# Interface edits in a nanobody against a Bacillota N-acetyltransferase

The target is an N-acetyltransferase from Bacillota.

Target sequence: MRFPILETKRLKLIEITHQHLDSIFSILSLEEVTKYYGTDPFILPAEATKLIDMYHKNFHEKRGIRWGIKLKENQKIIGTIGLNALQLNNKRAEIGYELHPSYWRNGFATEALKEVLNFSFEQLDLHRVGAVVYPENTVSLNLLKKLGFTNEGLLRDYIYQNKQSHDTYVLSLLKHEWEKSQVK

Starting nanobody, numbered sequentially along the chain: EVQLVESGGGLVQPGGSLRLSCAASGFDISINGMSWVRQAPGKGLEWIGRINFFGDTDYNPSLKSLVTISRDNSKNTLYLQMNSLRAEDTATYYCATRAKSSEDLERKDYWGQGTTVTVSS

Backbone model:
């Protein structure tokens, strides 16, 4: 099964391989990146190796798709975006993303999210894309709301991170809602 | 430039079988959903079915037992297998997709020119 390379105006969404190890490690070793991600910052490059192996396994098993976000301008991997908990039989997945802090506030997350949502609804035939977000991550909450996500509620003690359970919001976007927002 | 070219049509007797091809260029068939549609003479368009990214197929219920959609990603080609053909299956058959071209990043609807199937004794 061929990996679905996607392209936007400024970005190429590519398969993450072990050639991208240093990029993945450098991004996920930053506390400000992992703060609301649900994992501690990476300390050892081997953690990035295991993550890349998991991405490949999940794609092969149709449980997820994770793209490296490559900026065309400089050819650098500036973050990742993808679908987790992919369930084709229930026509749903959850979307997640992160960017290196140097590339925040440039519209790159929005640009990548729009392309992955299009792929999810048009090419995977999903009916629902969900997101799980820390309440304190107001930047992501506002971005998802602008993309048409609905906040469905609070999940109590949903993520365990830094030896503590944390509440999260669950948001969703339905295919028919997305289609209405795509008025040509 | 995105292009879809159907082939494999022709004259076939009732009860016969036929496989249509749709050769795609200018985009990657493996990452785009693809559809087959037909139009009988003097009639409107009738949706036949679709194949998605993972290869899952969905068919018009009235045609489900008669058709099979497949693809060959290495040849960038979509197929429609039709069996037990009847006179009412006489139509022009089109493949279609909504895609970004490899040269143009705008997503558009693309159709082939069609291939004609005539079922007649």
């Amino acid at each position: 099964m061929r990996f679905p390379i996607l392209e936007t105006k400024r970005l190429k969404l590519i398969e993450i391989t072990h050639q991208h190890l240093d990029s993945i490690f450098s991004i996920l070793s930053l506390e400000e990146v992992t703060k609301y991600y649900g994992t501690d910052p990476f300390i050892l490059p081997a953690e990035a190796t295991k993550l890349i192996d998991m991405y490949h396994k999940n794609f092969h098993e149709k449980r997820g798709i994770r793209w490296g976000i490559k900026l065309k301008e400089n050819q650098k991997i500036i973050g990742t975006i993808g679908l987790n908990a992919l369930q084709l039989n229930n026509k749903r997945a959850e979307i997640g993303y992160e960017l290196h802090p140097s590339y925040w506030r440039n519209g790159f997350a929005t640009e990548a999210l729009k392309e992955v949502l299009n792929f999810s609804f048009e090419q995977l035939d999903l009916h629902r894309v969900g997101a799980v977000v820390y309440p304190e991550n107001t930047v992501s909450l506002n971005l998802l709301k602008k993309l048409g996500f609905t906040n469905e509620g609070l999940l109590r003690d949903y993520i365990y991170q830094n030896k503590q359970s944390h509440d999260t919001y669950v948001l969703s976007l339905l295919k028919h809602e997305w289609e209405k927002s795509q008025v040509k | 430039e995105v292009q879809l070219v159907e082939s494999g049509g022709g004259l076939v007797q009732p009860g016969g079988s036929l496989r249509l091809s749709c050769a795609a260029s200018g985009f990657d068939i493996s990452i785009n959903g693809m559809s087959w549609v037909r139009q009988a003479p003097g009639k409107g368009l009738e949706w036949i079915g679709r194949i998605n990214f993972f290869g899952d197929t969905d068919y018009n219920p009235s045609l489900k037992s008669l058709v099979t959609i497949s693809r060959d990603n290495s040849k960038n080609t979509l197929y429609l297998q039709m069996n037990s053909l009847r006179a009412e299956d006489t139509a022009t058959y089109y493949c279609a997709t909504r895609a970004k071209s490899s040269e143009d990043l705008e997503r558009k609807d693309y159709w082939g020119q069609g291939t004609t199937v005539t079922v007649s004794s």

All structures and binding outcomes here are predictions from modelled interfaces, not measurements.

Step 1. The starting binder, the first parent, receives arginine 50 to asparagine and phenylalanine 54 to tryptophan. Arg50 bonds to the target's Glu122 backbone and Asp125, while Phe54 lies against target Met1, Lys62, Leu86, Leu88 and Leu124. The pair counts as a predicted loss for binding. No reliable pose emerges; the lost salt bridge or the bulkier ring could be responsible.

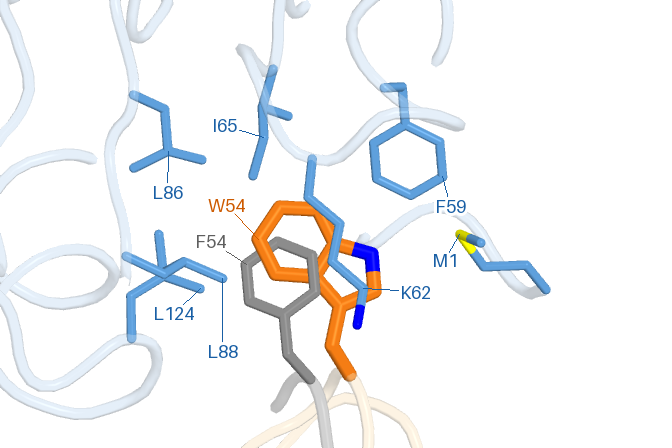
Phenylalanine 54 (gray) to tryptophan (orange), with target residues in blue, including Met1, Lys62, Leu88 and Leu124. Throughout, dashed lines are the polar contacts of just the one model drawn; some don't hold up in repeat predictions, and the text doesn't count them.

Step 2. The edit is asparagine 32 to tyrosine, at a residue that only grazes target Gln123. Carrying it, the binder is predicted to be stronger than the parent, and the edit is kept. Tyr32 rests against Gln123, and binder Phe54 gains contact with target Ile65. The ring probably supplies packing surface that the short amide lacks.

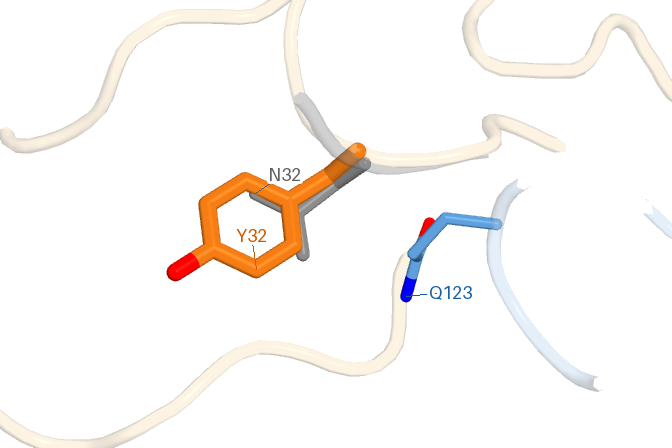
Asparagine 32 to tyrosine, beside target Gln123.

Step 3. The edits are isoleucine 31 to serine, asparagine 52 to serine, phenylalanine 53 to tyrosine and leucine 105 to lysine. Ile31 touches target Pro4, Leu105 touches target Glu7, and Asn52 hydrogen-bonds to the target's Asp125 and Leu124 backbone. Phe53 sits among target Met1, Pro4, Phe59, Phe119, Gln123 and Leu124. In the model, the variant looks much worse than the parent. Its placement is uncertain, but adding polarity at nonpolar contacts is a plausible cause.

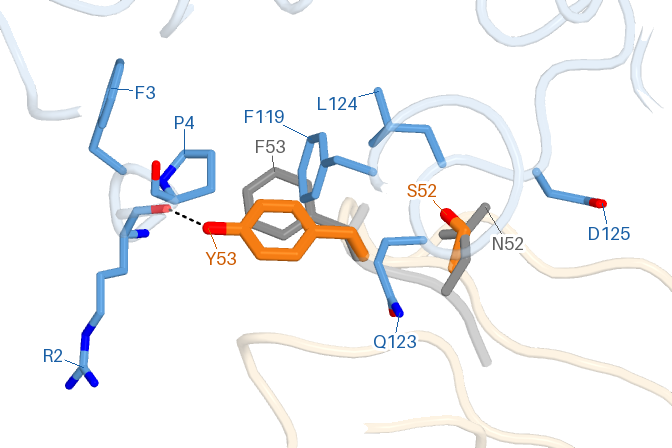
Phenylalanine 53 to tyrosine and asparagine 52 to serine, near target Pro4, Phe119, Leu124 and Asp125.

Step 4. Phenylalanine 53 to isoleucine is paired with lysine 100 to isoleucine. Phe53 occupies the largely hydrophobic patch just described, and Lys100 bonds to the target's Glu7 backbone and Glu115. Against the parent, the computed outcome is strongly negative for binding. The model settles on no dependable arrangement. A branched side chain may replace the flat ring poorly, and Ile100 cannot form a salt bridge.

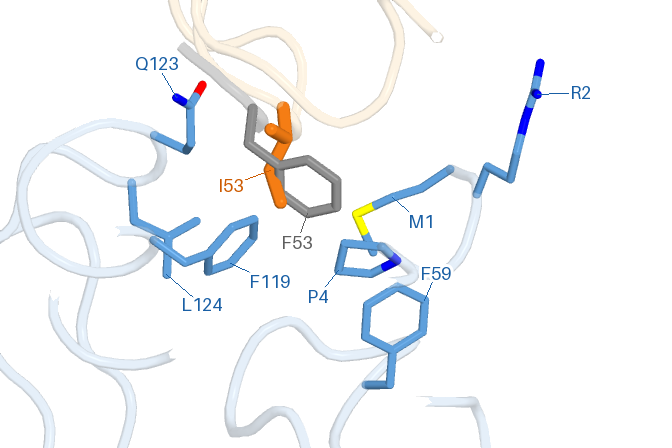
Phenylalanine 53 to isoleucine, among target Pro4, Phe59, Phe119 and Leu124.

Step 5. The edits are tyrosine 32 to arginine, asparagine 52 to arginine, phenylalanine 54 to tyrosine and arginine 107 to phenylalanine. The old residues contact, respectively, the target's Gln123, its Leu124 and Asp125, its patch around Leu88, and its Glu115 and Asn118. With these edits, affinity is expected to fall sharply below the parent's. The new contacts cannot be assigned, so crowding by the arginines and loss of the Glu115 salt bridge remain conjectures.

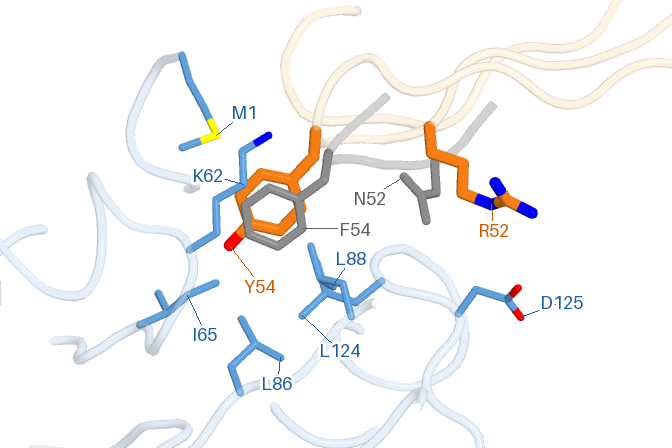
Phenylalanine 54 to tyrosine and asparagine 52 to arginine, near target Lys62, Leu88, Leu124 and Asp125.

Step 6. Phenylalanine 54 to methionine replaces the ring touching target Met1, Lys62, Ile65, Leu86, Leu88 and Leu124. The edit rates as a predicted loss against the parent. Met54 keeps most of these neighbors but loses Ile65 and Leu86, while binder Arg98 gains a backbone hydrogen bond to target Gln123. A thin, flexible chain probably covers this patch less fully than a phenyl ring.

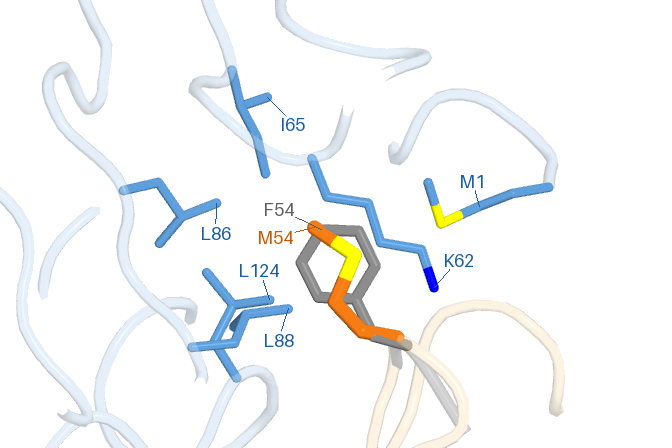
Phenylalanine 54 to methionine, among target Met1, Lys62, Ile65, Leu86, Leu88 and Leu124.

Step 7. Asparagine 52 to phenylalanine and phenylalanine 54 to leucine alter the hydrogen-bond partner of target Leu124 and Asp125 and the ring nearby. So edited, the binder is predicted to be weaker than the parent. Phe52 leans on Asp125 without hydrogen bonds, and Leu54 misses target Ile65 and Leu86. Binder Arg50 and Arg98 lose their salt bridges to target Asp125 and Glu122, respectively. Reduced packing and lost polar contacts may both contribute.

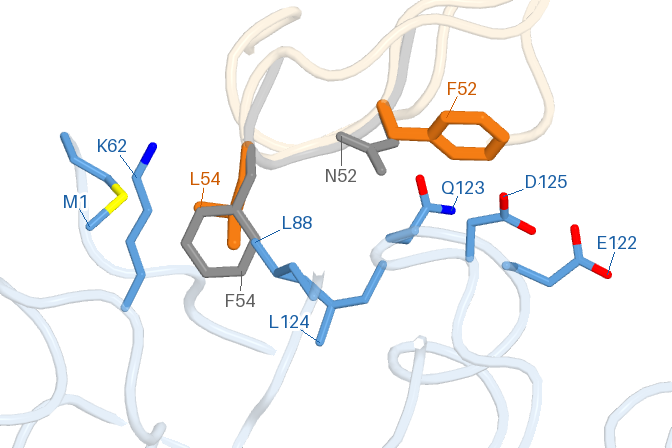
Phenylalanine 54 to leucine and asparagine 52 to phenylalanine, near target Leu88, Glu122, Leu124 and Asp125.

Step 8. The edits are glycine 33 to threonine and arginine 107 to serine. The Gly33 backbone bonds to target Gln123, and Arg107 pairs with target Glu115 while touching Asn118. The modelled variant looks like a far poorer binder than the parent. It has no well-defined pose. Threonine's branch may crowd the backbone contact, and serine is probably too short to reach Glu115.

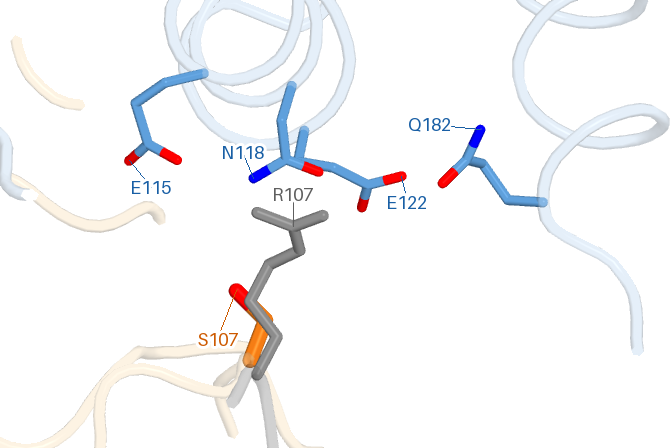
Arginine 107 to serine, near target Glu115, Asn118 and Glu122.

Step 9. Phenylalanine 53 to lysine accompanies arginine 107 to serine, changing the residues that meet the target's Phe119 patch and Glu115. The computed effect on binding is heavily negative relative to the parent. No trustworthy complex results. A charge among hydrophobic residues is likely costly, although its effect cannot be separated from that of Ser107.

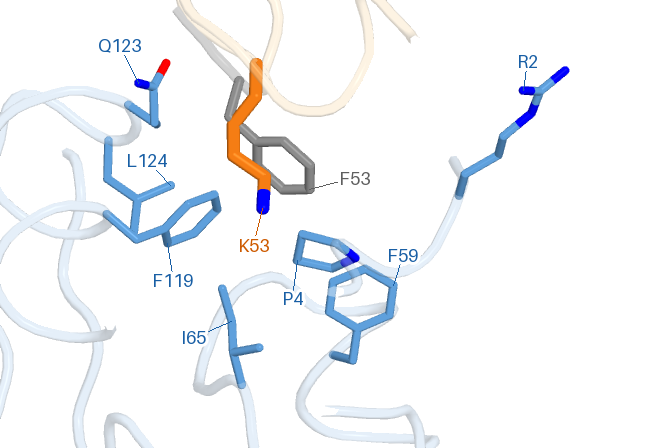
Phenylalanine 53 to lysine, laid onto the parent's pose near target Pro4, Phe59, Phe119 and Leu124.

Step 10. Phenylalanine 53 to arginine is the sole edit, again replacing the ring beside target Pro4, Phe59 and Phe119. Should the binder carry it, predicted affinity drops far below the parent's. The binder can no longer be placed with confidence. This step isolates position 53 and suggests that its patch needs nonpolar packing and tolerates a positive charge poorly.

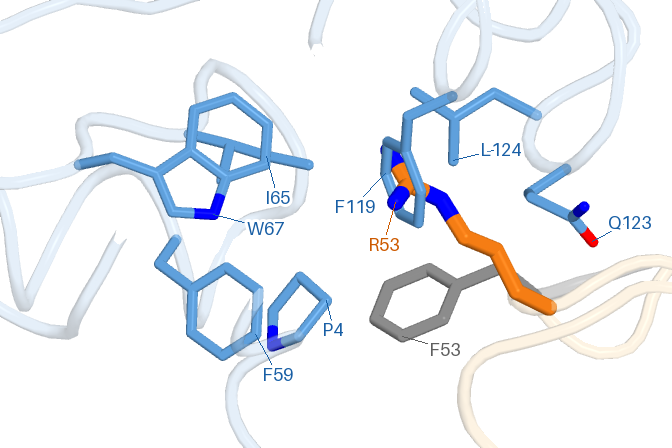
Phenylalanine 53 to arginine, laid onto the parent's pose near target Phe59, Trp67, Phe119 and Leu124.

Step 11. The edits are isoleucine 31 to leucine, tyrosine 32 to phenylalanine, phenylalanine 54 to tyrosine and leucine 105 to tyrosine. The old residues touch the target's Pro4, Gln123, Leu88 patch and Glu7, respectively. The set amounts to a predicted setback from the parent. Leu31 and Phe32 keep their partners, Tyr54 loses target Ile65, and Tyr105 hydrogen-bonds to target Glu7 and Lys72 and touches Thr8. These mixed changes do not clearly explain the result.

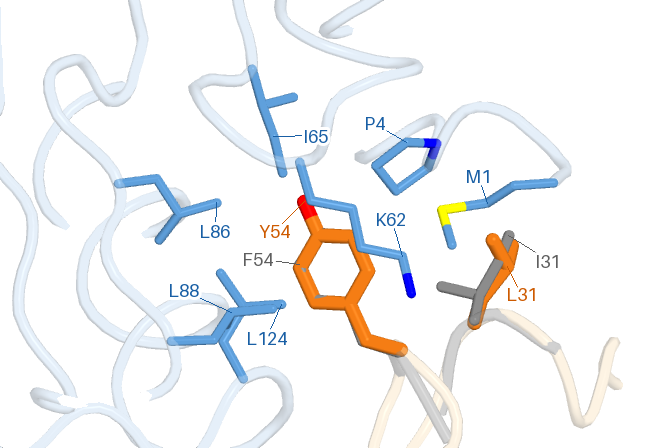
Phenylalanine 54 to tyrosine and isoleucine 31 to leucine, near target Pro4, Ile65, Leu86 and Leu88.

Step 12. Asparagine 52 to alanine and arginine 107 to tyrosine replace the residues that hydrogen-bond to target Leu124 and Asp125 and form a salt bridge with target Glu115. Carrying both, the binder is expected to be stronger than the parent, and it becomes the new parent. Tyr107 lies against target Glu115 and Asn118 and hydrogen-bonds to both, while Ala52 makes only glancing contact. Binder Phe54 gains target Phe59, and binder Arg98 trades its salt bridge with target Glu122 for a backbone hydrogen bond to Gln123. Tyrosine's mix of packing and hydrogen bonding may suit this helix, but neither edit is tested alone.

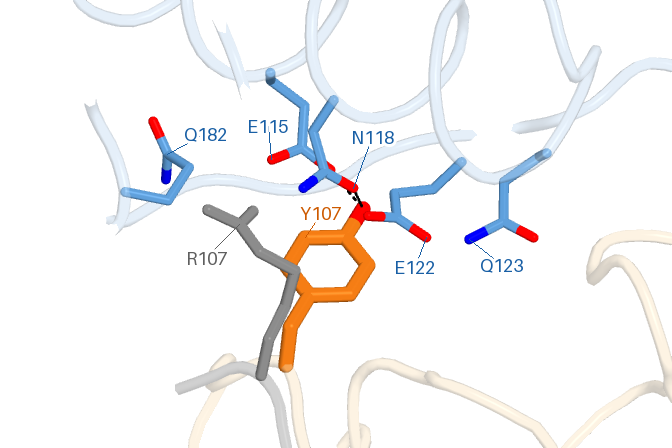
Arginine 107 to tyrosine, near target Glu115, Asn118 and Glu122.

Step 13. The edits are aspartate 28 to isoleucine, isoleucine 29 to leucine, glycine 33 to alanine and aspartate 58 to alanine. Asp28 pairs with target Arg2, Ile29 has no lasting contact, Gly33 bonds to target Gln123, and Asp58 lies near target Asp125. The set counts as a predicted gain over the parent and is carried forward. Ile28 rests on Arg2, Ala33 adds packing on Gln123 to its backbone bond, and Leu29 and Ala58 make no persistent contact. Closer packing and relief of repulsion between the aspartates are both plausible contributors.

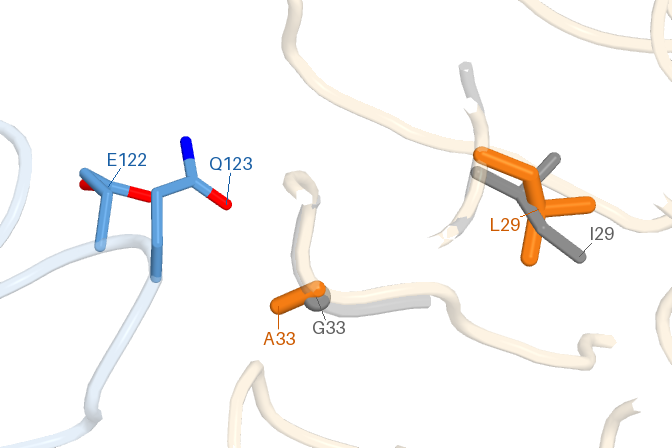
Glycine 33 to alanine and isoleucine 29 to leucine, with target Glu122 and Gln123.

Step 14. Leucine 105 to valine and tyrosine 107 to arginine change the contacts with target Glu7 and with target Glu115 and Asn118. The variant looks weaker than the parent in the prediction. Val105 no longer holds Glu7, while Arg107 restores the Glu115 salt bridge and still bonds to Asn118. The shorter valine, the missing ring or both probably cost packing.

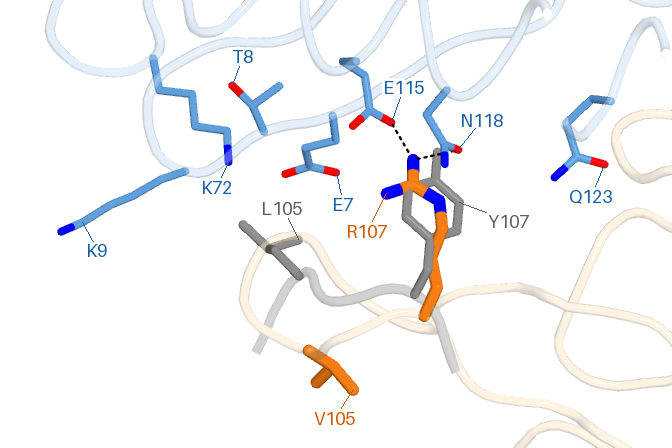
Tyrosine 107 to arginine and leucine 105 to valine, near target Glu7, Glu115 and Asn118.

Step 15. The edits are serine 30 to glycine, isoleucine 31 to leucine, alanine 33 to methionine and aspartate 56 to threonine. Ser30 brushes target Arg2, Asp56 brushes target Leu88 and Leu124, and Ile31 and Ala33 rest on target Pro4 and Gln123. Compared with the parent, the computed outcome is negative for binding. Gly30 loses contact, Leu31 shifts to Arg2, Met33 moves its packing to target Glu122 while keeping its backbone bond, and Thr56 meets Leu88. Lost packing on Pro4 and Gln123 may outweigh the additions.

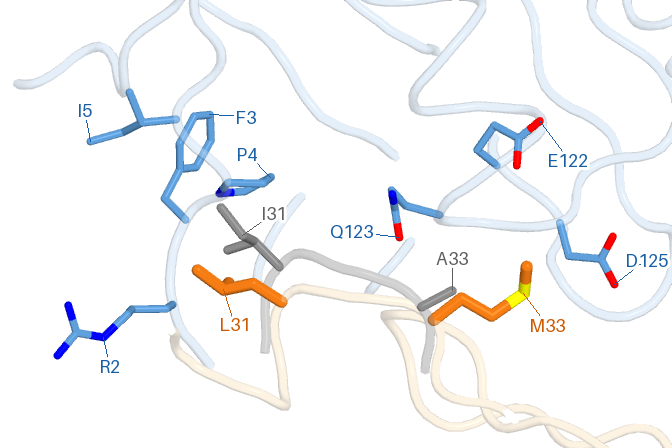
Isoleucine 31 to leucine and alanine 33 to methionine, near target Arg2, Pro4, Glu122 and Gln123.

The best design comes from step 13 and differs from the start by Ile28, Leu29, Tyr32, Ala33, Ala52, Ala58 and Tyr107. It is predicted to bind far better than the starting nanobody, with moderate confidence in the modelled interface.

Final sequence: EVQLVESGGGLVQPGGSLRLSCAASGFILSIYAMSWVRQAPGKGLEWIGRIAFFGDTAYNPSLKSLVTISRDNSKNTLYLQMNSLRAEDTATYYCATRAKSSEDLEYKDYWGQGTTVTVSS

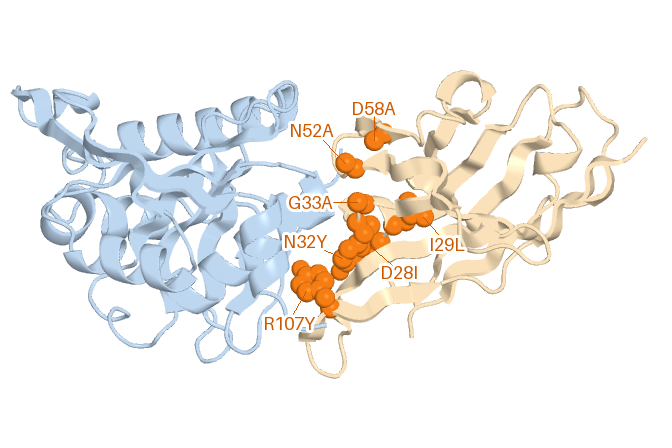
The final complex, with the target pale blue, the binder pale orange and side chains that differ from the start as orange spheres.

Against this target, the predictions favor phenylalanines at binder positions 53 and 54, covering the hydrophobic surface that includes target Pro4, Phe59, Ile65, Leu86, Leu88, Phe119 and Leu124. They also favor surrounding target Gln123 with a tyrosine at 32, a small residue at 33 and backbone hydrogen bonds from positions 33, 53 and 98. Single edits support the choices at 32, 53 and 54. Evidence is less direct for alanine at 33 and 52, an uncharged residue at 58, and tyrosine at 107 against target Glu115 and Asn118. The favored design retains Ile31 and Leu105 for packing, and Arg50 and Lys100 for salt bridges to target Glu122 and Glu115.

The predictions most clearly disfavor a positive charge at 53, and every variant that replaces either central phenylalanine fares worse, even with another hydrophobic or aromatic residue. Side chains larger than alanine at 33, and serine at 107, also appear only in variants predicted to be weaker, though always alongside other edits.